# Recognition of a DUF2442 protein by a nanobody

The target is a DUF2442 domain-containing protein from Clostridium, or possibly one domain of it. Its site consists mainly of β-strands, including one near the C-terminus.

Target sequence: MRKLKIVSVECAVVEENYMLLIYFTDGEVKRFDMKPYLKYGLFKELKSKEKFDKVYVDAMDEIVWQNGSGIGADTLYIKGEKDDTIKSIIRTNG

Starting nanobody: QVQLQESGGGLVQPGGSLRLSCAASGSIFNIPAMGWYRQVPGKERELVATIFSKGTLVFADSARGRFTISRGNAKNTVYLQMNNLKPEDTAVYYCWSAYRTGGQRTTWGQGTQVTVSS

Co-folded model of the target and the binder:
Amino acid sequence: MRKLKIVSVECAVVEENYMLLIYFTDGEVKRFDMKPYLKYGLFKELKSKEKFDKVYVDAMDEIVWQNGSGIGADTLYIKGEKDDTIKSIIRTNG
Amino acid sequence: QVQLQESGGGLVQPGGSLRLSCAASGSIFNIPAMGWYRQVPGKERELVATIFSKGTLVFADSARGRFTISRGNAKNTVYLQMNNLKPEDTAVYYCWSAYRTGGQRTTWGQGTQVTVSS
């Protein structure tokens, strides 16, 4: 119960097959599989691709859908999987 | 609402270069990220590259070393410079943008065809 939120979601991109690509504020990029969640509560409505595709990042930097469902950044970070074929490069502007 | 307009696609020989452009317009005042995916028919879309206003770049391995991504002067335009193109790079390239209007939202362009013919 003392796990603190380490990072926030910078943005999220919908990919195929109910996958989300999540960009975190620490530069990490992880994929999160929503399929296991689609059988529970308000997430059931997200089986509709039109509704699933309307995910956004709210003012608390967590992902949400318009029906009020959402997933916190720490869950996305802990349970998301790193894709070794994707590289982040931190650069200065200029 | 934000609209994206891609341009710069076309037919090119292997080894050639193309520069894709994506301009964002509409009711925007902050675009923290823009990027590109591509899709070959019958396959899933795949990430190509992302650029953040804070300077972070993200590349798929297939693009690393051959492609570069940059933002234009107004920072509402993103460019994908594609060099040493291969037939495997043939796909529809989609621009996407994260923008803020209360929360962060994402939008997609209509796509532009890149064809690399031998």

Residues are numbered sequentially along each chain, not by an antibody scheme. All structures and binding outcomes here come from computation, and none has been measured.

At the start, binder Thr50, Phe52, Val58 and Trp96 gather around target Tyr23. The backbone of CDR2 pairs with the target's C-terminal segment, while CDR3 reaches the strands bearing target Cys11 and Val57. Each step mutates the incumbent, the best design so far.

1. On the matter of T50L and Q104A, predicted binding suffers greatly. In the incumbent, CDR2 Thr50 hydrogen-bonds to target Tyr23, and CDR3 Gln104 to the backbones of target Glu10 and Val57. Neither new side chain can form a hydrogen bond, and the variant cannot be reliably placed on the target. Either mutation could be responsible, and both are dropped.

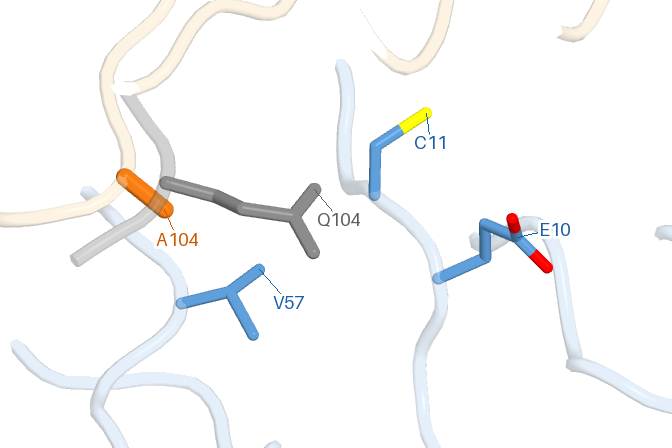
Q104A is overlaid on the earlier pose, with the old side chain gray, the new one orange, and target Glu10, Cys11 and Val57 blue. Throughout, dashed lines are the polar contacts of just the one model drawn; a bond that most other predictions lack is treated as absent in the text.

2. Given Q104M, the model expects greatly diminished binding. Methionine has roughly the reach of glutamine but lacks its amide, and no dependable binding geometry emerges. The amide's hydrogen bond to the backbone of target Glu10 probably helps anchor CDR3, and the binder keeps Gln104.

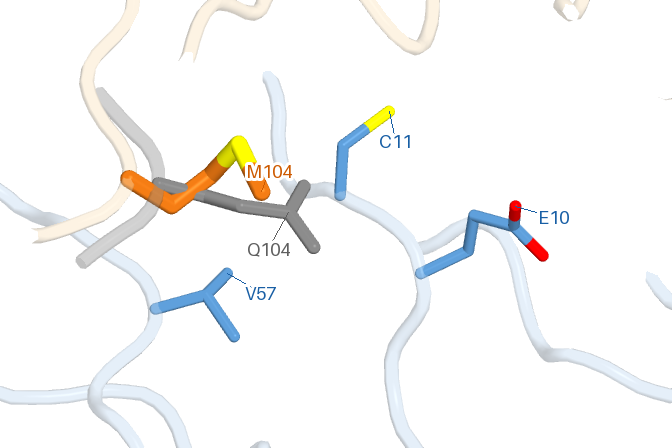
Q104M is overlaid on the earlier pose beside target Glu10, Cys11 and Val57.

3. With L57E and T101D in place, predicted binding rises. In CDR2, Glu57 preserves leucine's backbone hydrogen bond with target Ile89 and its packing against target Arg91, and adds a salt bridge to that arginine. CDR3 position 101 makes no lasting contact before or after. Elsewhere, binder Ala98 loosens from target Cys11, and binder Thr106 loses its bond to the backbone of target Ala12. The salt bridge is a plausible source of the gain, though neither mutation is tested alone. Both enter the incumbent.

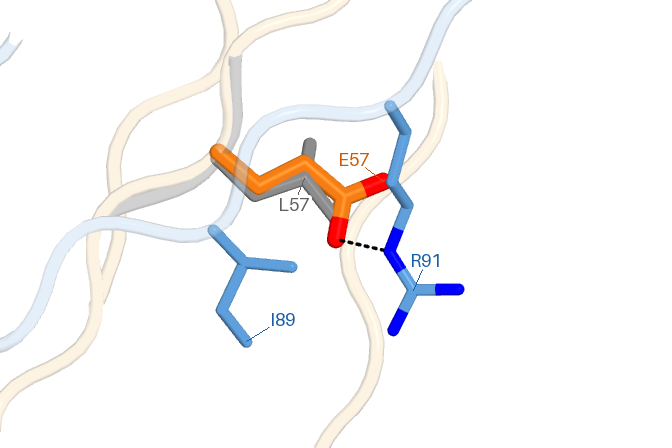
L57E is shown with target Ile89 and Arg91.

4. With F52S introduced, the computed affinity of the binder for the target falls sharply. The ring of CDR2 Phe52 lies against target Glu10, Cys11 and Tyr23. Serine is probably too small and polar to cover this surface, and the model finds no convincing complex. The incumbent stands.

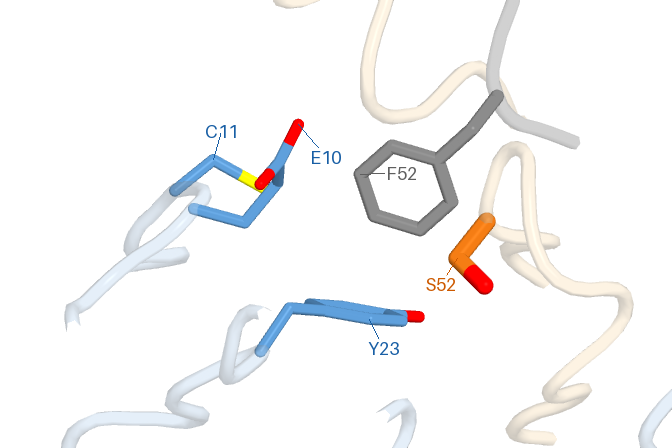
F52S is shown with target Glu10, Cys11 and Tyr23.

5. F52V and V58L in the binder, compared with the incumbent, produce far looser predicted binding. Binder Val52 reaches target Glu10 but no longer Cys11 or Tyr23, and that glutamate trades a salt bridge with binder Lys54 for a hydrogen bond with binder Ser53. Binder Leu58 retains valine's contacts with target Tyr23, Val29 and Ser88 and adds Ile86. Lost coverage at 52 or a poorer fit at 58 could explain the result, and neither mutation is kept.

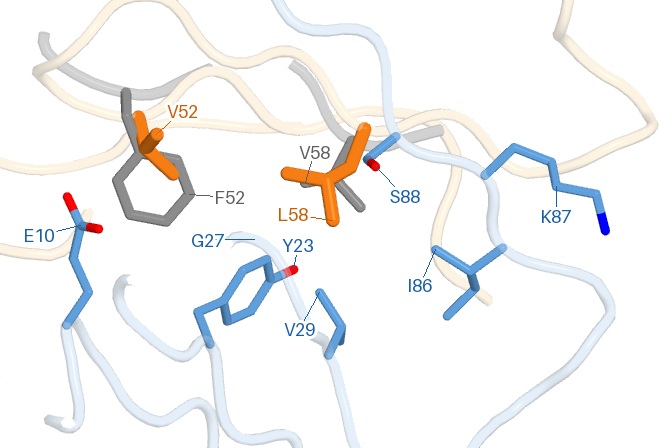
F52V and V58L appear among target Glu10, Tyr23, Val29, Ile86 and Ser88.

6. On the matter of V58I, modelled binding suffers. Isoleucine at this CDR2 position meets target Tyr23, Val29 and Ser88 just as valine does, so the contacts do not explain the loss. The space may be too snug for an extra carbon, and valine stays.

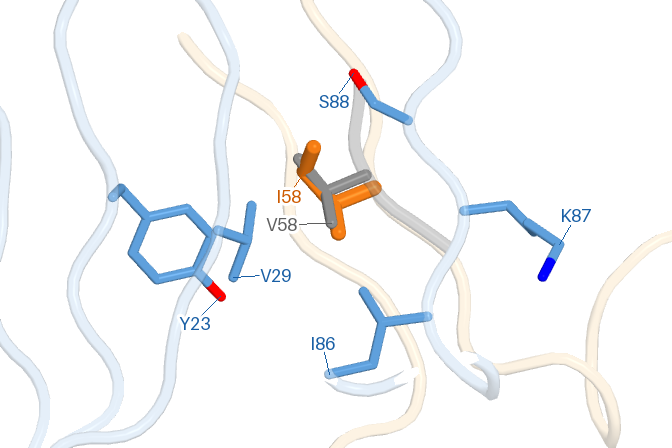
V58I is shown with target Tyr23, Val29 and Ser88.

7. Given T56I and E57W, the model expects much weaker binding. Binder Thr56 only grazes the target's C-terminal segment, whereas Ile56 rests against target Gly27 and Ile90. Binder Trp57 keeps the backbone bond and lies on target Ile89 and Arg91, but cannot form the salt bridge. Another bridge, from binder Asp61 to target Lys87, also disappears. Added nonpolar contact seems a poor substitute for charge pairing here, although the two mutations cannot be separated. Both are discarded.

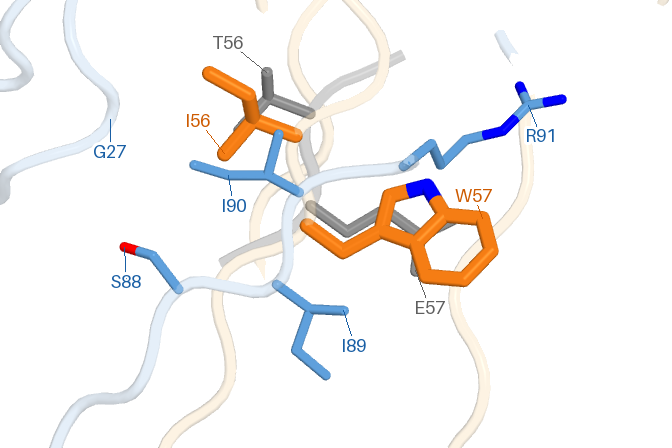
T56I and E57W appear beside target Gly27, Ile89, Ile90 and Arg91.

8. With F52L and T106V in place, predicted binding rises. Binder Leu52 still covers target Glu10 and Tyr23 but leaves Cys11, which CDR1 Ala33 now contacts. CDR3 Val106, like the threonine before it, only brushes the target, and the bridge from binder Asp61 to target Lys87 is lost. Position 52 thus appears not to need an aromatic ring, but the contacts do not show which mutation brings the gain. Both are carried forward.

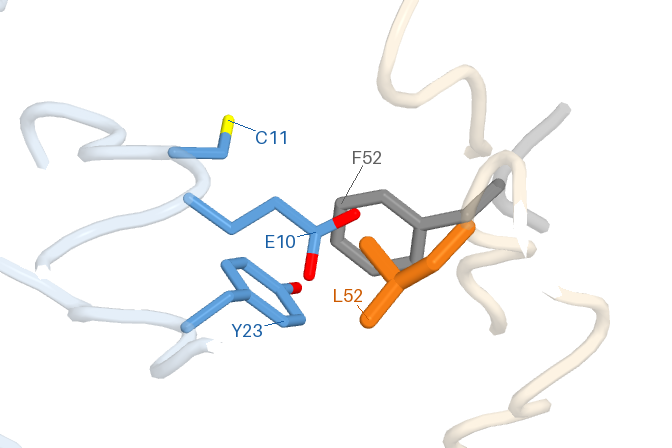
F52L is shown with target Glu10, Cys11 and Tyr23.

9. With T50I introduced, predicted affinity falls steeply. Binder Ile50 still touches target Tyr23 but lacks the hydroxyl that bonded to it. Binder Tyr37, in the framework, leaves target Glu15 and hydrogen-bonds to Tyr23 instead. The target's tyrosine apparently needs a polar partner, and recruiting another disturbs the neighbouring interface. The binder keeps Thr50.

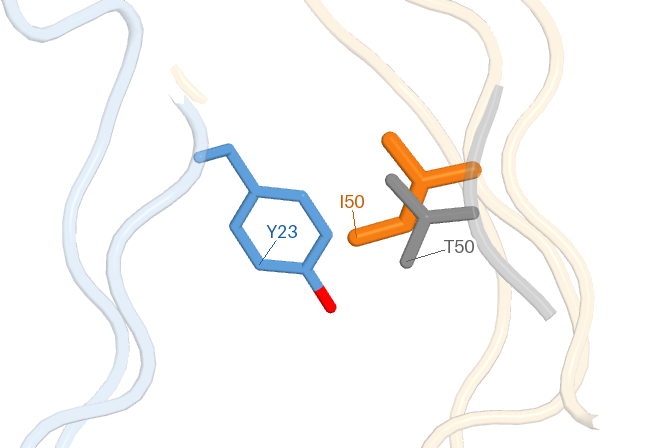
T50I is shown with target Tyr23.

10. P32T in the binder, compared with the incumbent, produces roughly equivalent predicted binding. CDR1 Pro32 skims target Glu10, and threonine makes no persistent contact. Target Cys11 exchanges binder Ala33 for binder Gln104 as a packing partner. The position seems peripheral, and the mutation is not adopted.

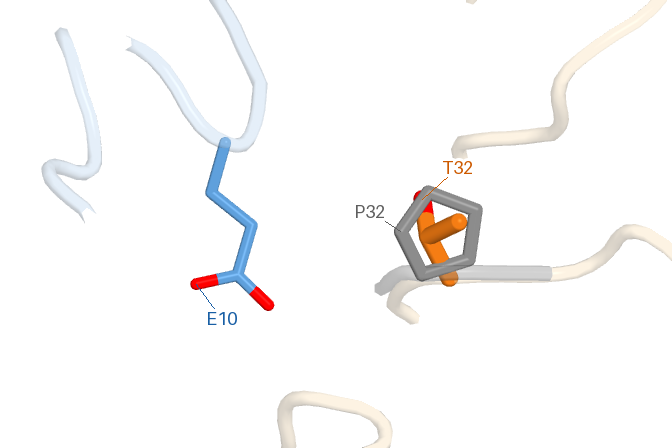
P32T is shown with target Glu10.

11. On the matter of V58W and F59Q, computed binding suffers badly. Binder Val58 fits among target Tyr23, Val29 and Ser88, while binder Phe59 pairs its backbone with target Lys87 and leans on target Ile89. The variant has no well-defined placement. Tryptophan may overfill the space, or glutamine may forfeit the nonpolar contact, and neither is retained.

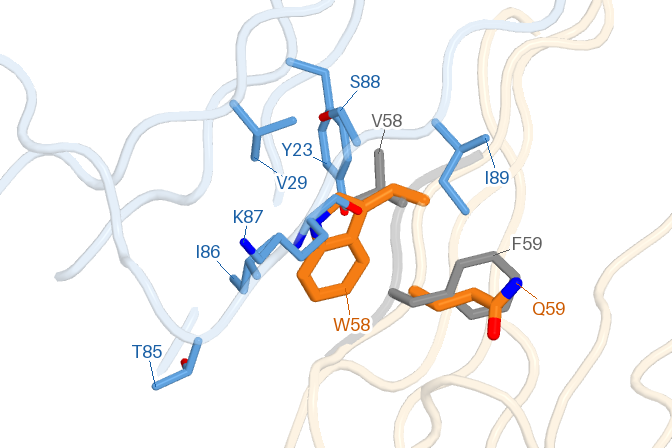
V58W and F59Q are overlaid on the earlier pose near target Tyr23, Val29, Lys87, Ser88 and Ile89.

12. Given A33L, the model expects diminished binding. CDR1 Ala33 touches target Cys11, and leucine extends the contact to target Glu10. The extra bulk may crowd that strand or hinder solvation of the carboxylate. Alanine remains.

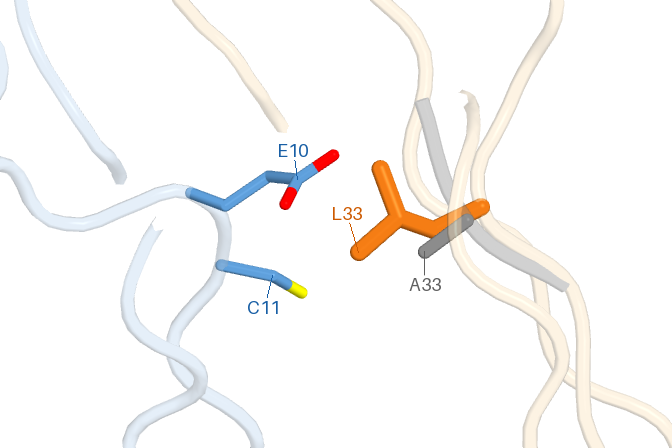
A33L is shown with target Glu10 and Cys11.

13. With W96L in place, modelled binding falls. The broad indole of CDR3 Trp96 spans target Cys11, Val13 and Tyr23, whereas leucine scarcely reaches Val13. Binder Gln104 also shifts its hydrogen bond from the backbone of target Glu10 to that of Ala12. Lost hydrophobic coverage is the likely cost, and tryptophan is kept.

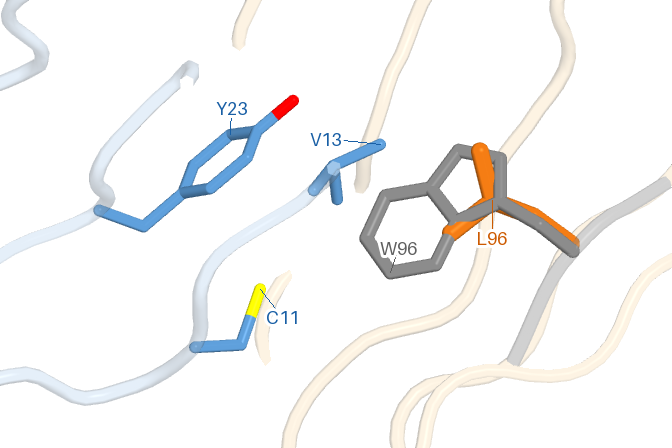
W96L is shown with target Cys11, Val13 and Tyr23.

14. With T50L introduced, predicted affinity drops far below the incumbent's. Binder Leu50 loses both the hydrogen bond and the packing with target Tyr23, making only faint contact with target Gly27. Binder Tyr37 parts from target Glu15, and binder Gln104 loses its bond to the backbone of target Glu10. The mutation is rejected and, as in step 9, the result suggests that position 50 needs a small polar side chain.

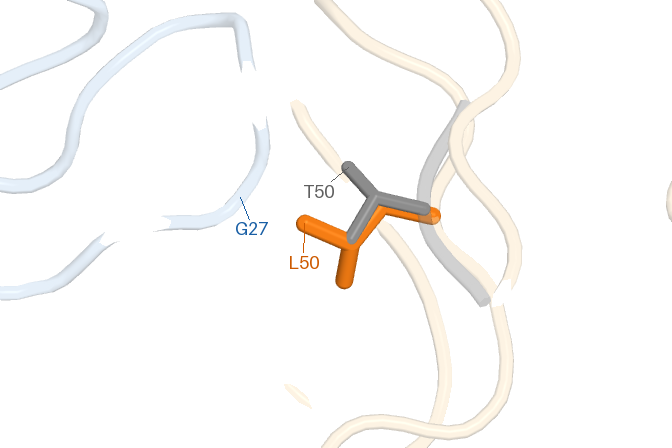
T50L is shown near target Gly27, with the old binder overlaid on the new pose.

15. L52N in the binder, compared with the incumbent, produces much looser predicted binding. Leucine packs against target Glu10 and Tyr23, but with asparagine no trustworthy complex is found. Because the two side chains are similar in shape, polarity is the probable fault. Leucine stays.

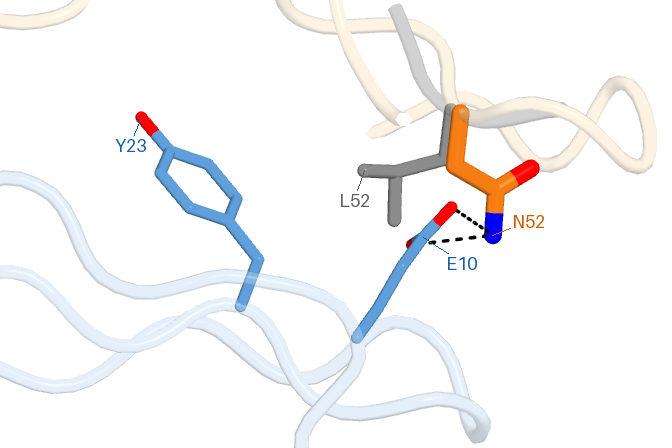
L52N is shown with target Glu10 and Tyr23.

16. On the matter of A98S, predicted binding improves. At this CDR3 position, alanine and serine alike make only glancing contact with target Cys11, and the hydroxyl forms no evident bond to the target. Binder Thr56, over in CDR2, gains packing against target Ile90, but the local contacts leave the improvement unexplained. Ser98 joins the incumbent.

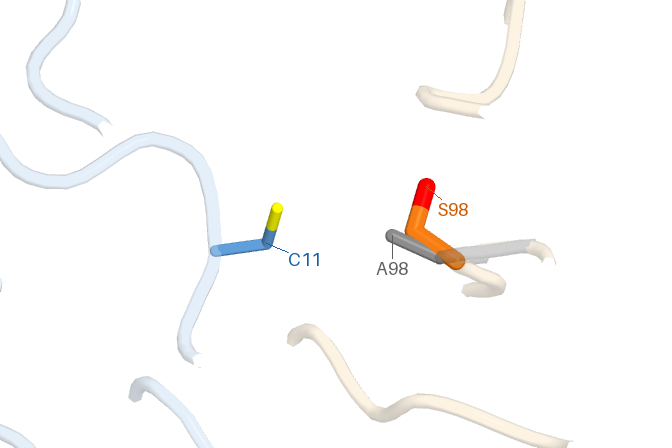
A98S is shown with target Cys11.

17. Given S53R and R105I, the model expects weaker binding. CDR2 Ser53 hydrogen-bonds to target Glu10 through both backbone and side chain, whereas arginine hardly meets it despite the complementary charge. CDR3 Arg105 lies against target Tyr56, a contact that isoleucine does not sustain. Either loss may matter, and both mutations are dropped.

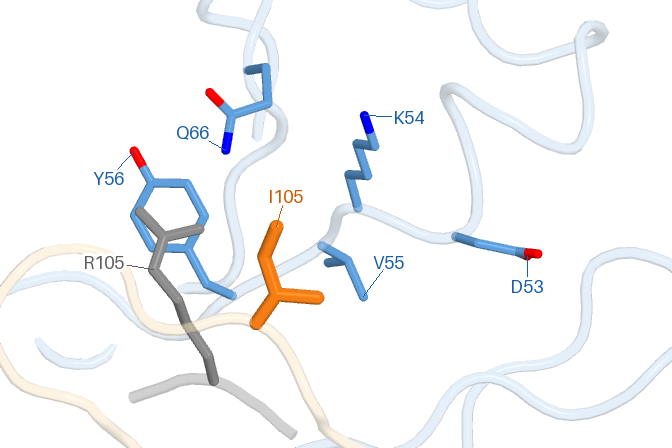
R105I is shown with target Tyr56 and nearby Asp53, Lys54, Val55 and Gln66.

The best design is the incumbent from step 16, carrying F52L, L57E, A98S, T101D and T106V. It is predicted to bind far better than the starting nanobody, and its interface is modelled with confidence.

Final nanobody: QVQLQESGGGLVQPGGSLRLSCAASGSIFNIPAMGWYRQVPGKERELVATILSKGTEVFADSARGRFTISRGNAKNTVYLQMNNLKPEDTAVYYCWSSYRDGGQRVTWGQGTQVTVSS

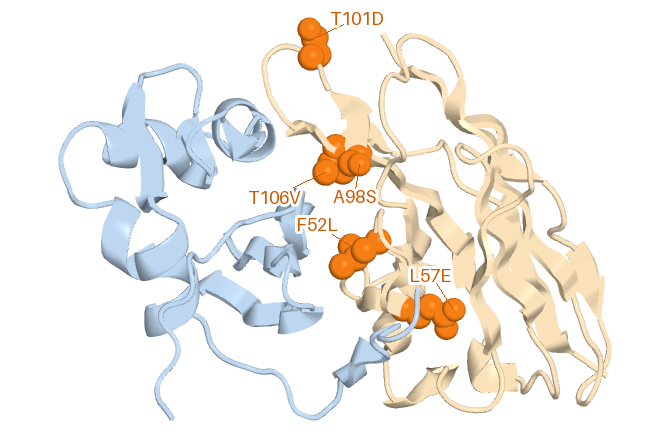
The final complex shows the target in pale blue and the binder in pale orange, with side chains that differ from the start as orange spheres.

The predictions favor a binder that surrounds target Tyr23 with closely matched side chains: a small hydrogen-bonding threonine at 50, a hydrophobe with the reach of leucine or phenylalanine at 52, a compact valine at 58 and a broad tryptophan at 96. Around this core, they favor backbone pairing of binder positions 57 and 59 with target Ile89 and Lys87, and probably an acidic side chain at 57 facing target Arg91. The best model also keeps binder Tyr37 bonded to target Glu15 and binder Ser53 to target Glu10, along with serine at 98 and glutamine at 104 in CDR3.

The predictions disfavor larger nonpolar residues at binder position 50, polar residues at 52, added bulk at 33 or 58, a smaller side chain at 96 and loss of the amide at 104. On this target, extra nonpolar contact is not expected to make up for a lost polar partner.